Client: The target is bacterial 5-hydroxyisourate hydrolase.

Target sequence: MKKFFAFVLVLFFSAAISAQKKELYQLSSHILDITTGKPAPDVVIRLEQLSENNTWSLVSRKTTDANGRVGDFLPYGEIRHQGTYKLVFETAPYFKRQQRDSFYPWIEVVFAISDNQHYHVPITVSPFGYATYKGN

Starting binder: SEEERRREAVAKARRFLAEELRGRGGLKDPRRYREILEAVAAIALNSRDEEEFRAESGHILEAALAQ

Modelled complex:
Amino acid sequence: MKKFFAFVLVLFFSAAISAQKKELYQLSSHILDITTGKPAPDVVIRLEQLSENNTWSLVSRKTTDANGRVGDFLPYGEIRHQGTYKLVFETAPYFKRQQRDSFYPWIEVVFAISDNQHYHVPITVSPFGYATYKGN
Amino acid sequence: SEEERRREAVAKARRFLAEELRGRGGLKDPRRYREILEAVAAIALNSRDEEEFRAESGHILEAALAQ
């Protein structure tokens, strides 16, 4: 009983600390290098929002981790994030570090957030082609 | 174990390619097939879920078939 109570208390505390990023952040992204099937680390991704005067405003700028991911765009809170956004993937420096020339100086993906659900907006990329999809 | 996960990833990649290439004539160049298999296996090892695996593996395959 005492060990069970302490174990439950530790699990509760651990769960609060290790809450999934999807519960804390509304938008995530991922970059896959399609030529290897491996993630693309250390790539800058900018998040921009379209304003009422049709100009793009910077919301945040982050860098992909060792798994090619950014999981902490658009923190949940009292501010609602519905609107038109773009992710700007600064992929050319990544390819240049590998001594590969890319056709793309960067890649932009425009999308809408229309509710309070989590959005995952990744790309798959090579020096001469890319694709995107709406994930989870 | 890591070895078991790798074997399962390769097996999953083989199943994916067998399914997706059915009726499409396949890939005749063995070197291209091996490269695609290795890329799809890497996705299988590192993807978060089945939806991500299938989406990204599909992108690899379509890019390869377009060449």
């Amino acid at each position: 009983m005492k060990k069970f109570f302490a174990f439950v208390l530790v699990l509760f505390f651990s769960a609060a600390i290790s809450a999934q990023k999807k519960e804390l952040y509304q938008l995530s992204s991922h970059i896959l290098d399609i030529t290897t099937g491996k993630p693309a680390p250390d790539v800058v991704i900018r998040l921009e929002q379209l304003s009422e005067n049709n100009t793009w405003s910077l919301v945040s700028r982050k860098t992909t981790d060792a798994n090619g991911r950014v999981g902490d765009f658009l923190p949940y809170g009292e501010i609602r994030h519905q609107g038109t956004y773009k992710l700007v993937f600064e992929t050319a420096p990544y390819f240049k570090r590998q001594q590969r020339d890319s056709f793309y100086p960067w890649i932009e993906v425009v999308f809408a957030i229309s509710d309070n659900q989590h959005y995952h907006v990744p790309i798959t990329v090579s020096p001469f082609g890319y694709a995107t999809y709406k994930g989870n | 174990s890591e070895e078991e996960r790798r074997r399962e990833a390769v097996a999953k990649a083989r199943r994916f390619l067998a399914e997706e290439l059915r009726g499409r004539g396949g890939l005749k160049d063995p070197r291209r097939y091996r490269e695609i298999l290795e890329a799809v296996a890497a996705i299988a090892l590192n993807s978060r879920d089945e939806e991500e695996f299938r989406a990204e593996s599909g992108h690899i395959l379509e890019a390869a078939l377009a060449q």

Consultant: All the structures and binding effects here are computed predictions, not measurements.

Client: Binder A39 grazes target T36 and G37. Binder R48 rests against target R69 and hydrogen-bonds to H120, with its positive charge near K22 and R69. Could A39R with R48E give a tighter hold?

Consultant: Yes, a far tighter predicted hold, and this mutant becomes the baseline. R39 lies along target T35, T36 and G37, hydrogen-bonding to the backbone of I34 and T35. E48 forms a salt bridge with target R69, turning repulsion into attraction. Both replacements plausibly help, but their shares are unknown.

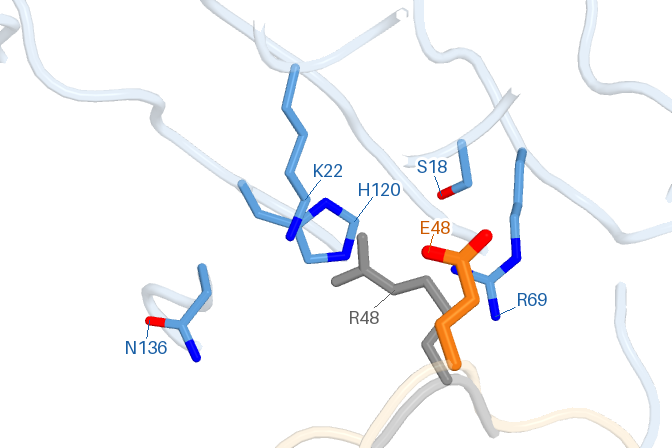
R48E near target K22, R69 and H120, with the old side chain gray, the new one orange and target residues blue. The close-ups each come from a single predicted structure, whose polar contacts are dashed; a bond that most other predictions lack is treated as absent in the text.

Client: E56, in the binder's third helix, hydrogen-bonds to target H30 and sits against L32, T124 and Y133. Is E56L deleterious to binding?

Consultant: Yes, severely so in the prediction, and E56 stays. The mutant cannot be placed reliably on the target. Leucine cannot make that hydrogen bond, so it may leave polar groups unsatisfied.

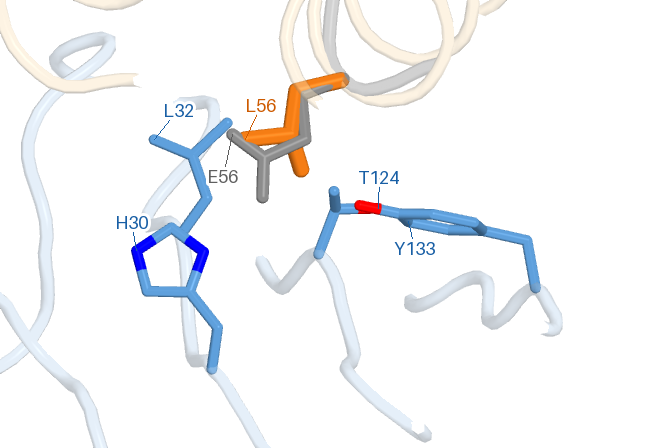
E56L laid onto the earlier design's pose, beside target H30, L32, T124 and Y133.

Client: Farther along that helix, A63 only brushes target I34. True or false: A63Y would cost some binding.

Consultant: False; predicted binding is retained, and the baseline stands. Tyrosine makes fuller contact with target I34, apparently without any net benefit.

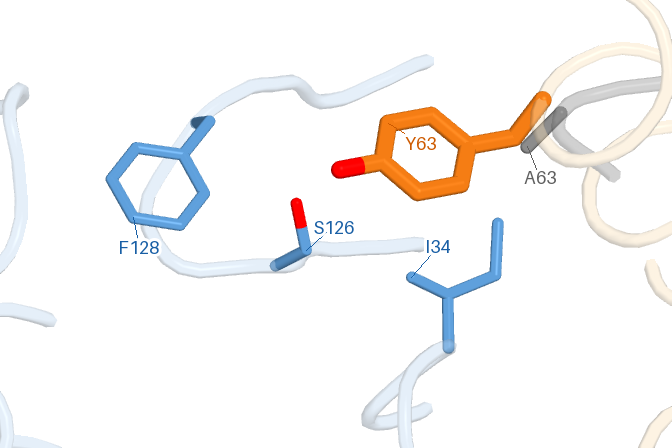
A63Y with target I34, S126 and F128.

Client: Could A63M, at that same light contact with target I34, tighten the hold?

Consultant: No, the modelled hold is much looser, so A63 stays. Methionine still only skims target I34. Binder H59 gains contact with I34, but R39 loses its hydrogen bond there, and binder E56 and H59 stop packing against target Y133. Disturbing these neighbours may be the cost.

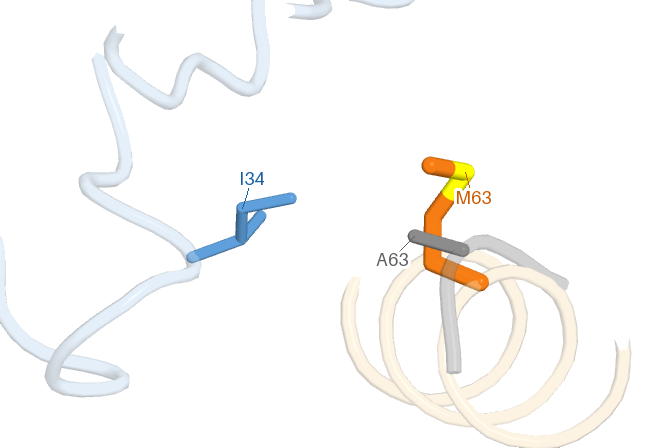
A63M beside target I34.

Client: R39, in the binder's second helix, bonds to the backbone of target I34 and T35, while binder loop residue S47 just reaches target R69. Is R39G with S47Q deleterious?

Consultant: Yes, it is predicted to be highly deleterious, and neither is kept. No dependable bound arrangement emerges. Glycine removes the arginine's contacts and can destabilize a helix, though S47Q may share the blame.

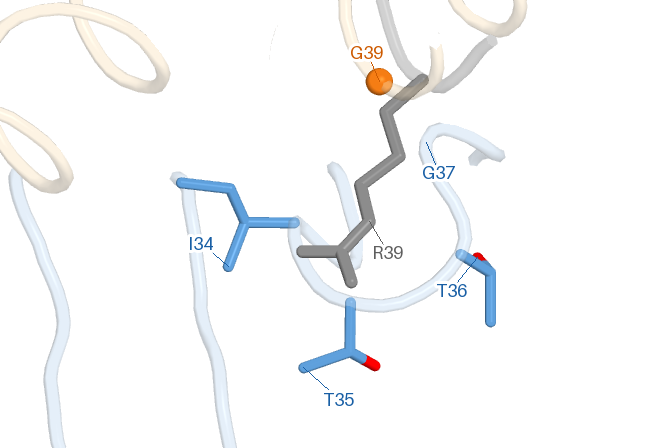
R39G with target I34, T35, T36 and G37.

Client: Besides R39's grip on the target backbone, the binder has a salt bridge from E52, in its third helix, to target R69. True or false: R39N with E52D would cost binding.

Consultant: True, much of the predicted binding is lost, and the baseline stands. The mutant's placement is uncertain. Both side chains are shorter and may fall short of their partners, but their effects cannot be separated.

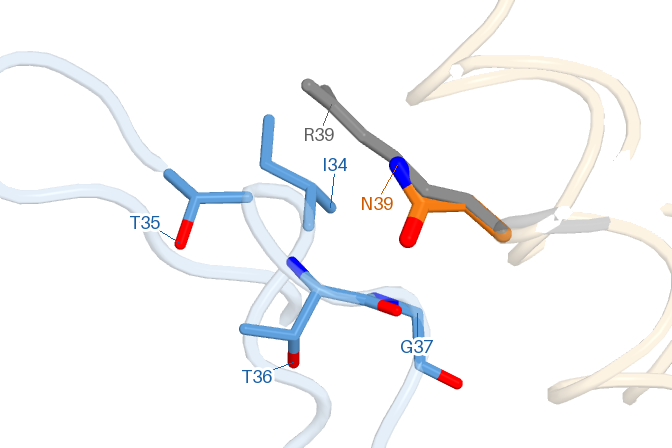
R39N laid onto the earlier design's pose, near target I34, T35, T36 and G37.

Client: Binder N46, in the second helix, makes a backbone hydrogen bond to target R69, and A55, in the third, touches target Y133. Could N46D with A55S tighten the hold?

Consultant: No, the computed hold stays similar, and neither is adopted. Both contacts persist. A backbone bond need not depend on the side chain, and serine is close to alanine in size, which may explain the tolerance.

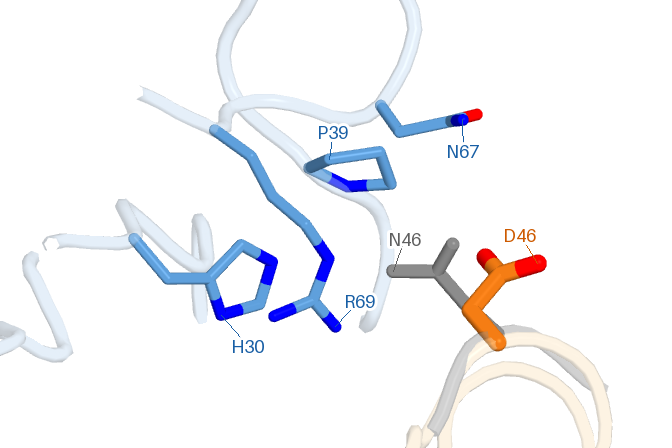
N46D among target H30, P39, N67 and R69.

Client: In the binder's loop, E48 pairs with target R69, while D49 has no lasting partner. Is E48P with D49N deleterious?

Consultant: No, it is predicted to be neutral, leaving the baseline unchanged. Proline still leans on target R69 without the salt bridge, and binder E52 gains a hydrogen bond to target H30. The bridge from position 48 seems dispensable, or else is compensated for.

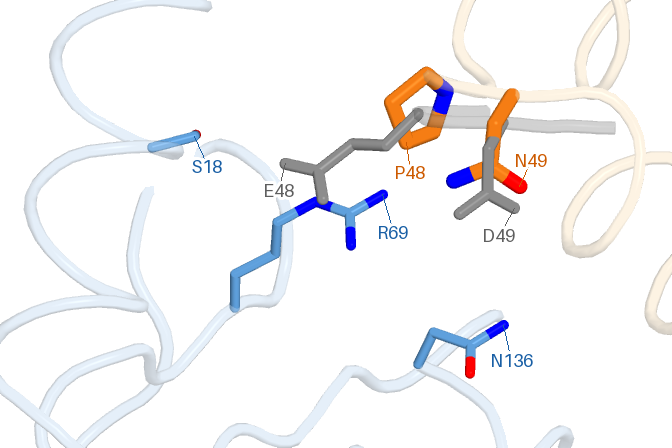
E48P and D49N with target S18, R69 and N136.

Client: Binder A55 rests against target Y133. True or false: A55T would cost binding.

Consultant: False; predicted binding rises greatly, and this is the new baseline. Threonine touches the same target residue, so the contacts alone don't explain the size of the gain. Its branched side chain may fit the ring more snugly. The serine-containing mutant gains nothing, which hints at shape rather than the hydroxyl.

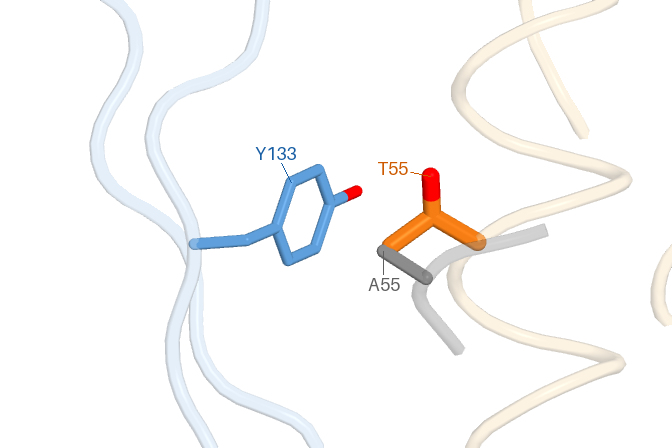
A55T beside target Y133.

Client: In the binder's second helix, A42 touches target G37, and I43 touches target L32 and G37. Could A42N with I43V give a tighter hold?

Consultant: Yes, the modelled hold is tighter, and both join the baseline. N42 hydrogen-bonds to the backbone of target T36 and contacts G37 and K38. V43 keeps isoleucine's partners and adds a backbone-to-backbone hydrogen bond with G37. Binder N46 now meets target P39, though R39 gives up its bond to target I34. The pair probably seats the helix better against this stretch of backbone.

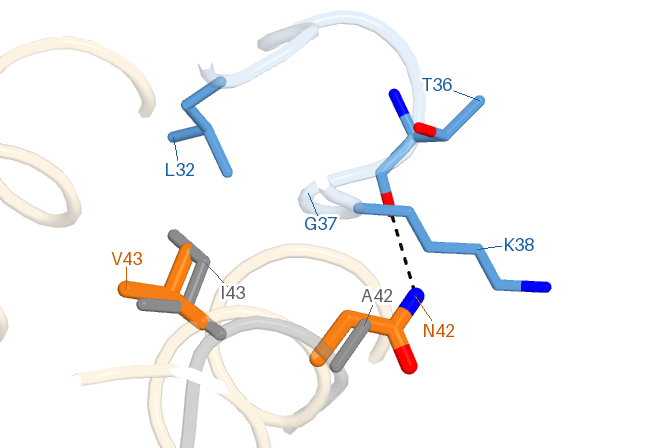
A42N and I43V with target L32, T36, G37 and K38.

Client: Binder E56 now hydrogen-bonds to target H30 and Y133, nestled against L32 and T124. Is E56W deleterious?

Consultant: Yes, strongly deleterious by prediction, so E56 remains. Tryptophan contacts all those residues and bonds to Y133, but not to H30. Binder E52 picks up a bond to target H30 while losing its bridge to R69, and binder N46 loses its bond to R69 too. The bulk and missing charge probably upset this polar network.

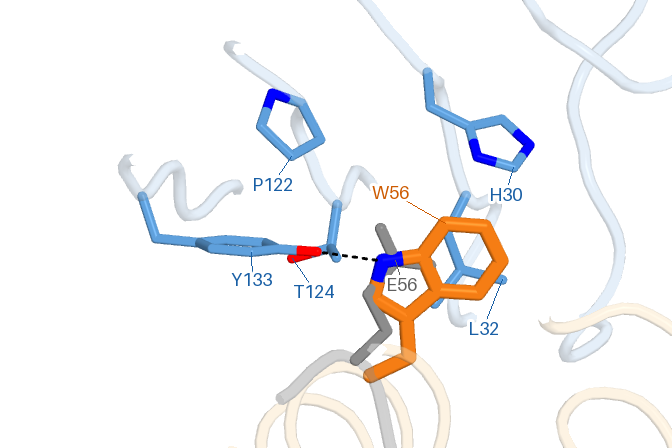
E56W among target H30, L32, P122, T124 and Y133.

Client: Binder V43 fits against target L32 and G37. True or false: V43Q would cost binding.

Consultant: True, the computed loss is large, and valine stays. Glutamine keeps the L32 contact and the backbone bond, but its packing against G37 goes and the binder shifts. A longer, polar side chain seems ill suited to this close, nonpolar spot.

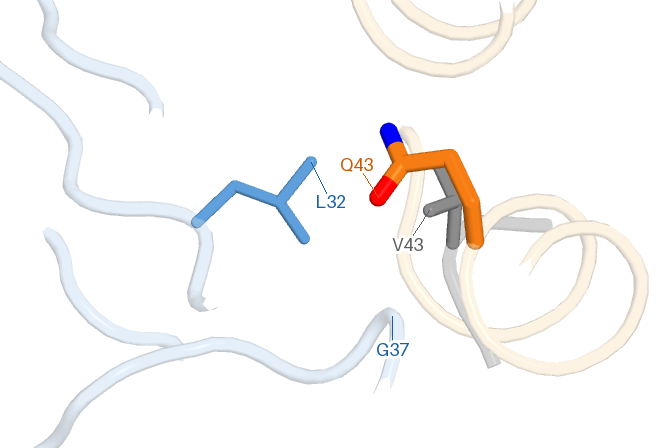
V43Q with target L32 and G37.

Client: R5, in the binder's first helix, has no consistent contact, and E51, in its third, hydrogen-bonds to target N136. Could R5L with E51T tighten the hold?

Consultant: No, the expected hold stays similar, so the baseline is kept. T51 preserves the bond to target N136, and L5 reaches target F7. That contact lies outside the main site and appears to add little.

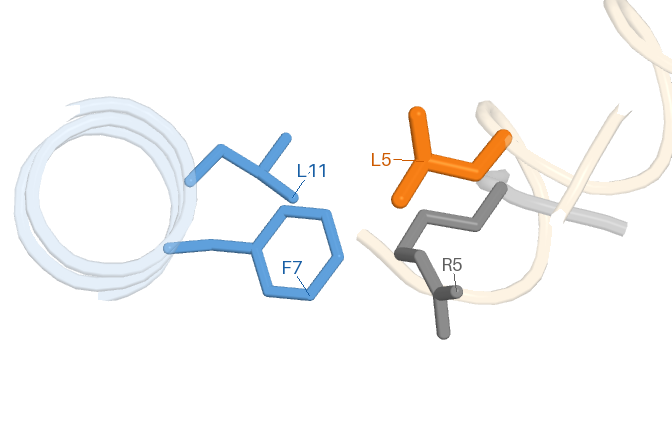
R5L near target F7 and L11.

Client: Binder D49 lightly touches target N136, and binder E52 bridges to target R69. Is D49E with E52Q deleterious?

Consultant: Yes, predicted binding falls sharply, and both are dropped. The bound structure is too uncertain to read contacts from. Glutamine lacks the charge for a salt bridge, making E52Q the likelier cause, although this mutant doesn't isolate it.

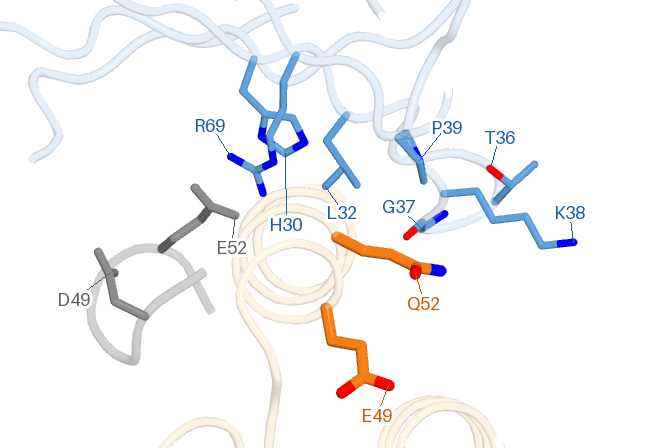
E52Q and D49E laid onto the earlier design's pose, with target residues including H30, P39 and R69.

Client: Binder E48 also forms a salt bridge with target R69. True or false: E48Q would cost binding.

Consultant: False; modelled binding is retained, and the baseline keeps E48. Glutamine lies against target R69 and hydrogen-bonds to it. Together with the proline mutant, this suggests that position 48 needs no negative charge.

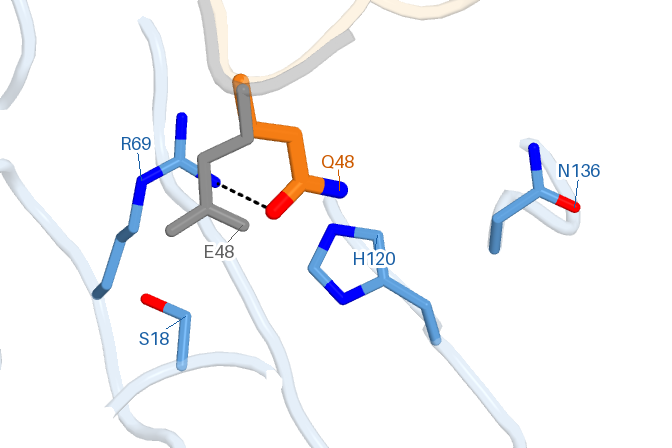
E48Q with target S18, R69, H120 and N136.

Client: Take again binder R5, with no regular partner, and E51, bonded to target N136. Could R5F with E51L give a tighter hold?

Consultant: No, the predicted hold is much the same, and neither is carried forward. F5 meets target V8, and L51 trades the hydrogen bond for contact with target G135. Binder S1 also touches target F4, and binder D49 bonds to target N136. These peripheral contacts look interchangeable.

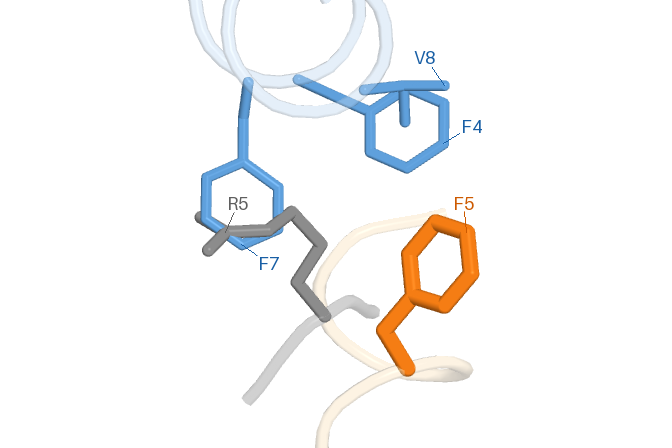
R5F near target F4, F7 and V8.

Client: Binder E52 pairs with target R69, and I60, on the same helix, rests on target I34. Is E52K with I60L deleterious?

Consultant: Yes, the prediction is far worse, and the baseline stands. No trustworthy complex emerges. Lysine would put a positive charge beside target R69, so repulsion is a likely reason, though leucine's different shape could contribute.

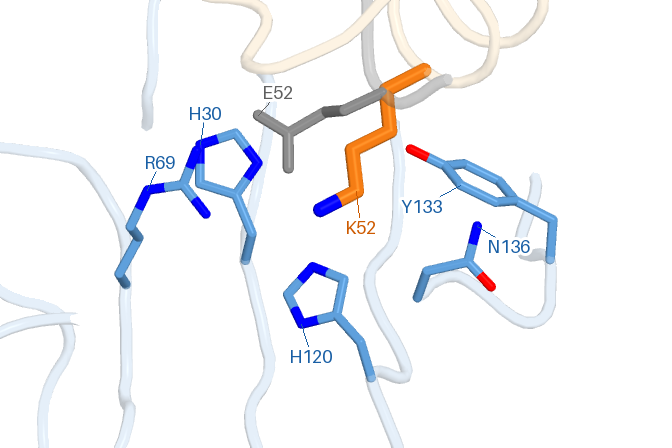
E52K among target H30, R69, H120, Y133 and N136.

Client: Binder T55 touches target Y133, and binder E56 bonds to target H30 and Y133. True or false: T55V with E56D would cost binding.

Consultant: False; computed binding is retained, with no change of baseline. Valine keeps the Y133 contact, aspartate keeps glutamate's bonds and packing, and binder E52 gains contact with target H30. This suggests that a small branched shape matters at 55 and a carboxylate at 56.

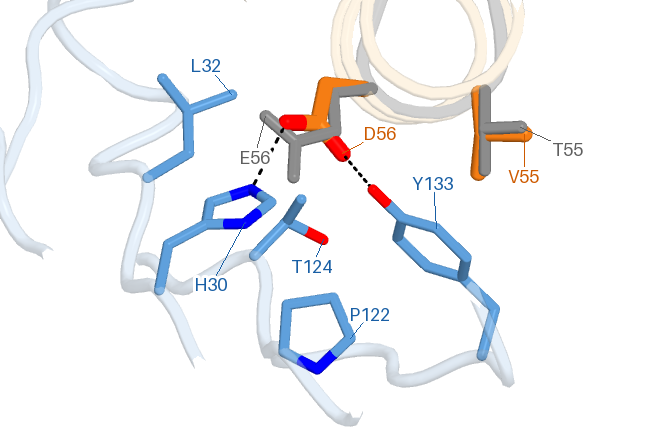
E56D and T55V with target H30, L32, P122, T124 and Y133.

Client: Which design comes out best overall?

Consultant: The one carrying A39R, A42N, I43V, R48E and A55T. It is predicted to bind far better than the start, and its interface is modelled with confidence.

Its sequence: SEEERRREAVAKARRFLAEELRGRGGLKDPRRYREILERVANVALNSEDEEEFRTESGHILEAALAQ

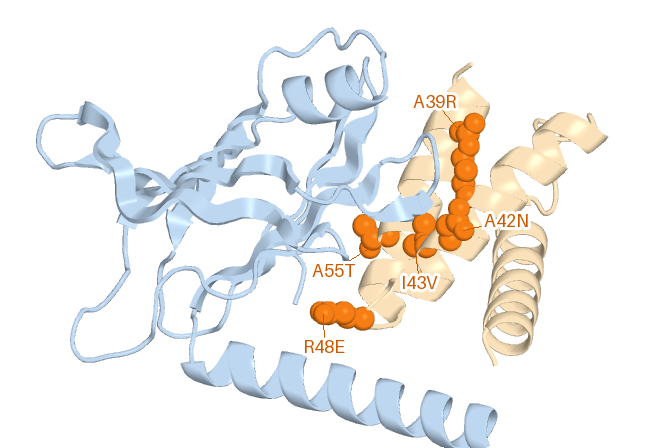
The whole final complex, with the target pale blue, the binder pale orange and side chains that differ from the start as orange spheres.

Client: What does this target want from a binder?

Consultant: The predictions favor a second helix that hydrogen-bonds to the target backbone from T35 to G37. That means a long donor such as arginine at binder position 39, and asparagine at 42 together with a compact nonpolar valine at 43 against target L32. Around target R69, they favor glutamate at binder position 52, a backbone bond from 46, and an acidic or neutral residue at 48.

On the third helix, they favor a small branched side chain at 55 against target Y133, and a carboxylate at 56 for target H30 and Y133. Binder H59, against target T124, A131 and Y133, and binder I60, against target I34, complete the interface, though neither is varied alone. Binder positions 5 and 51 tolerate change without gain.

The predictions argue against leucine or tryptophan at 56, glutamine at 43 and methionine at 63. Less certainly, since the evidence comes from paired replacements, they also disfavor a short side chain at 39, shortening or neutralizing E52, and any positive charge facing target R69.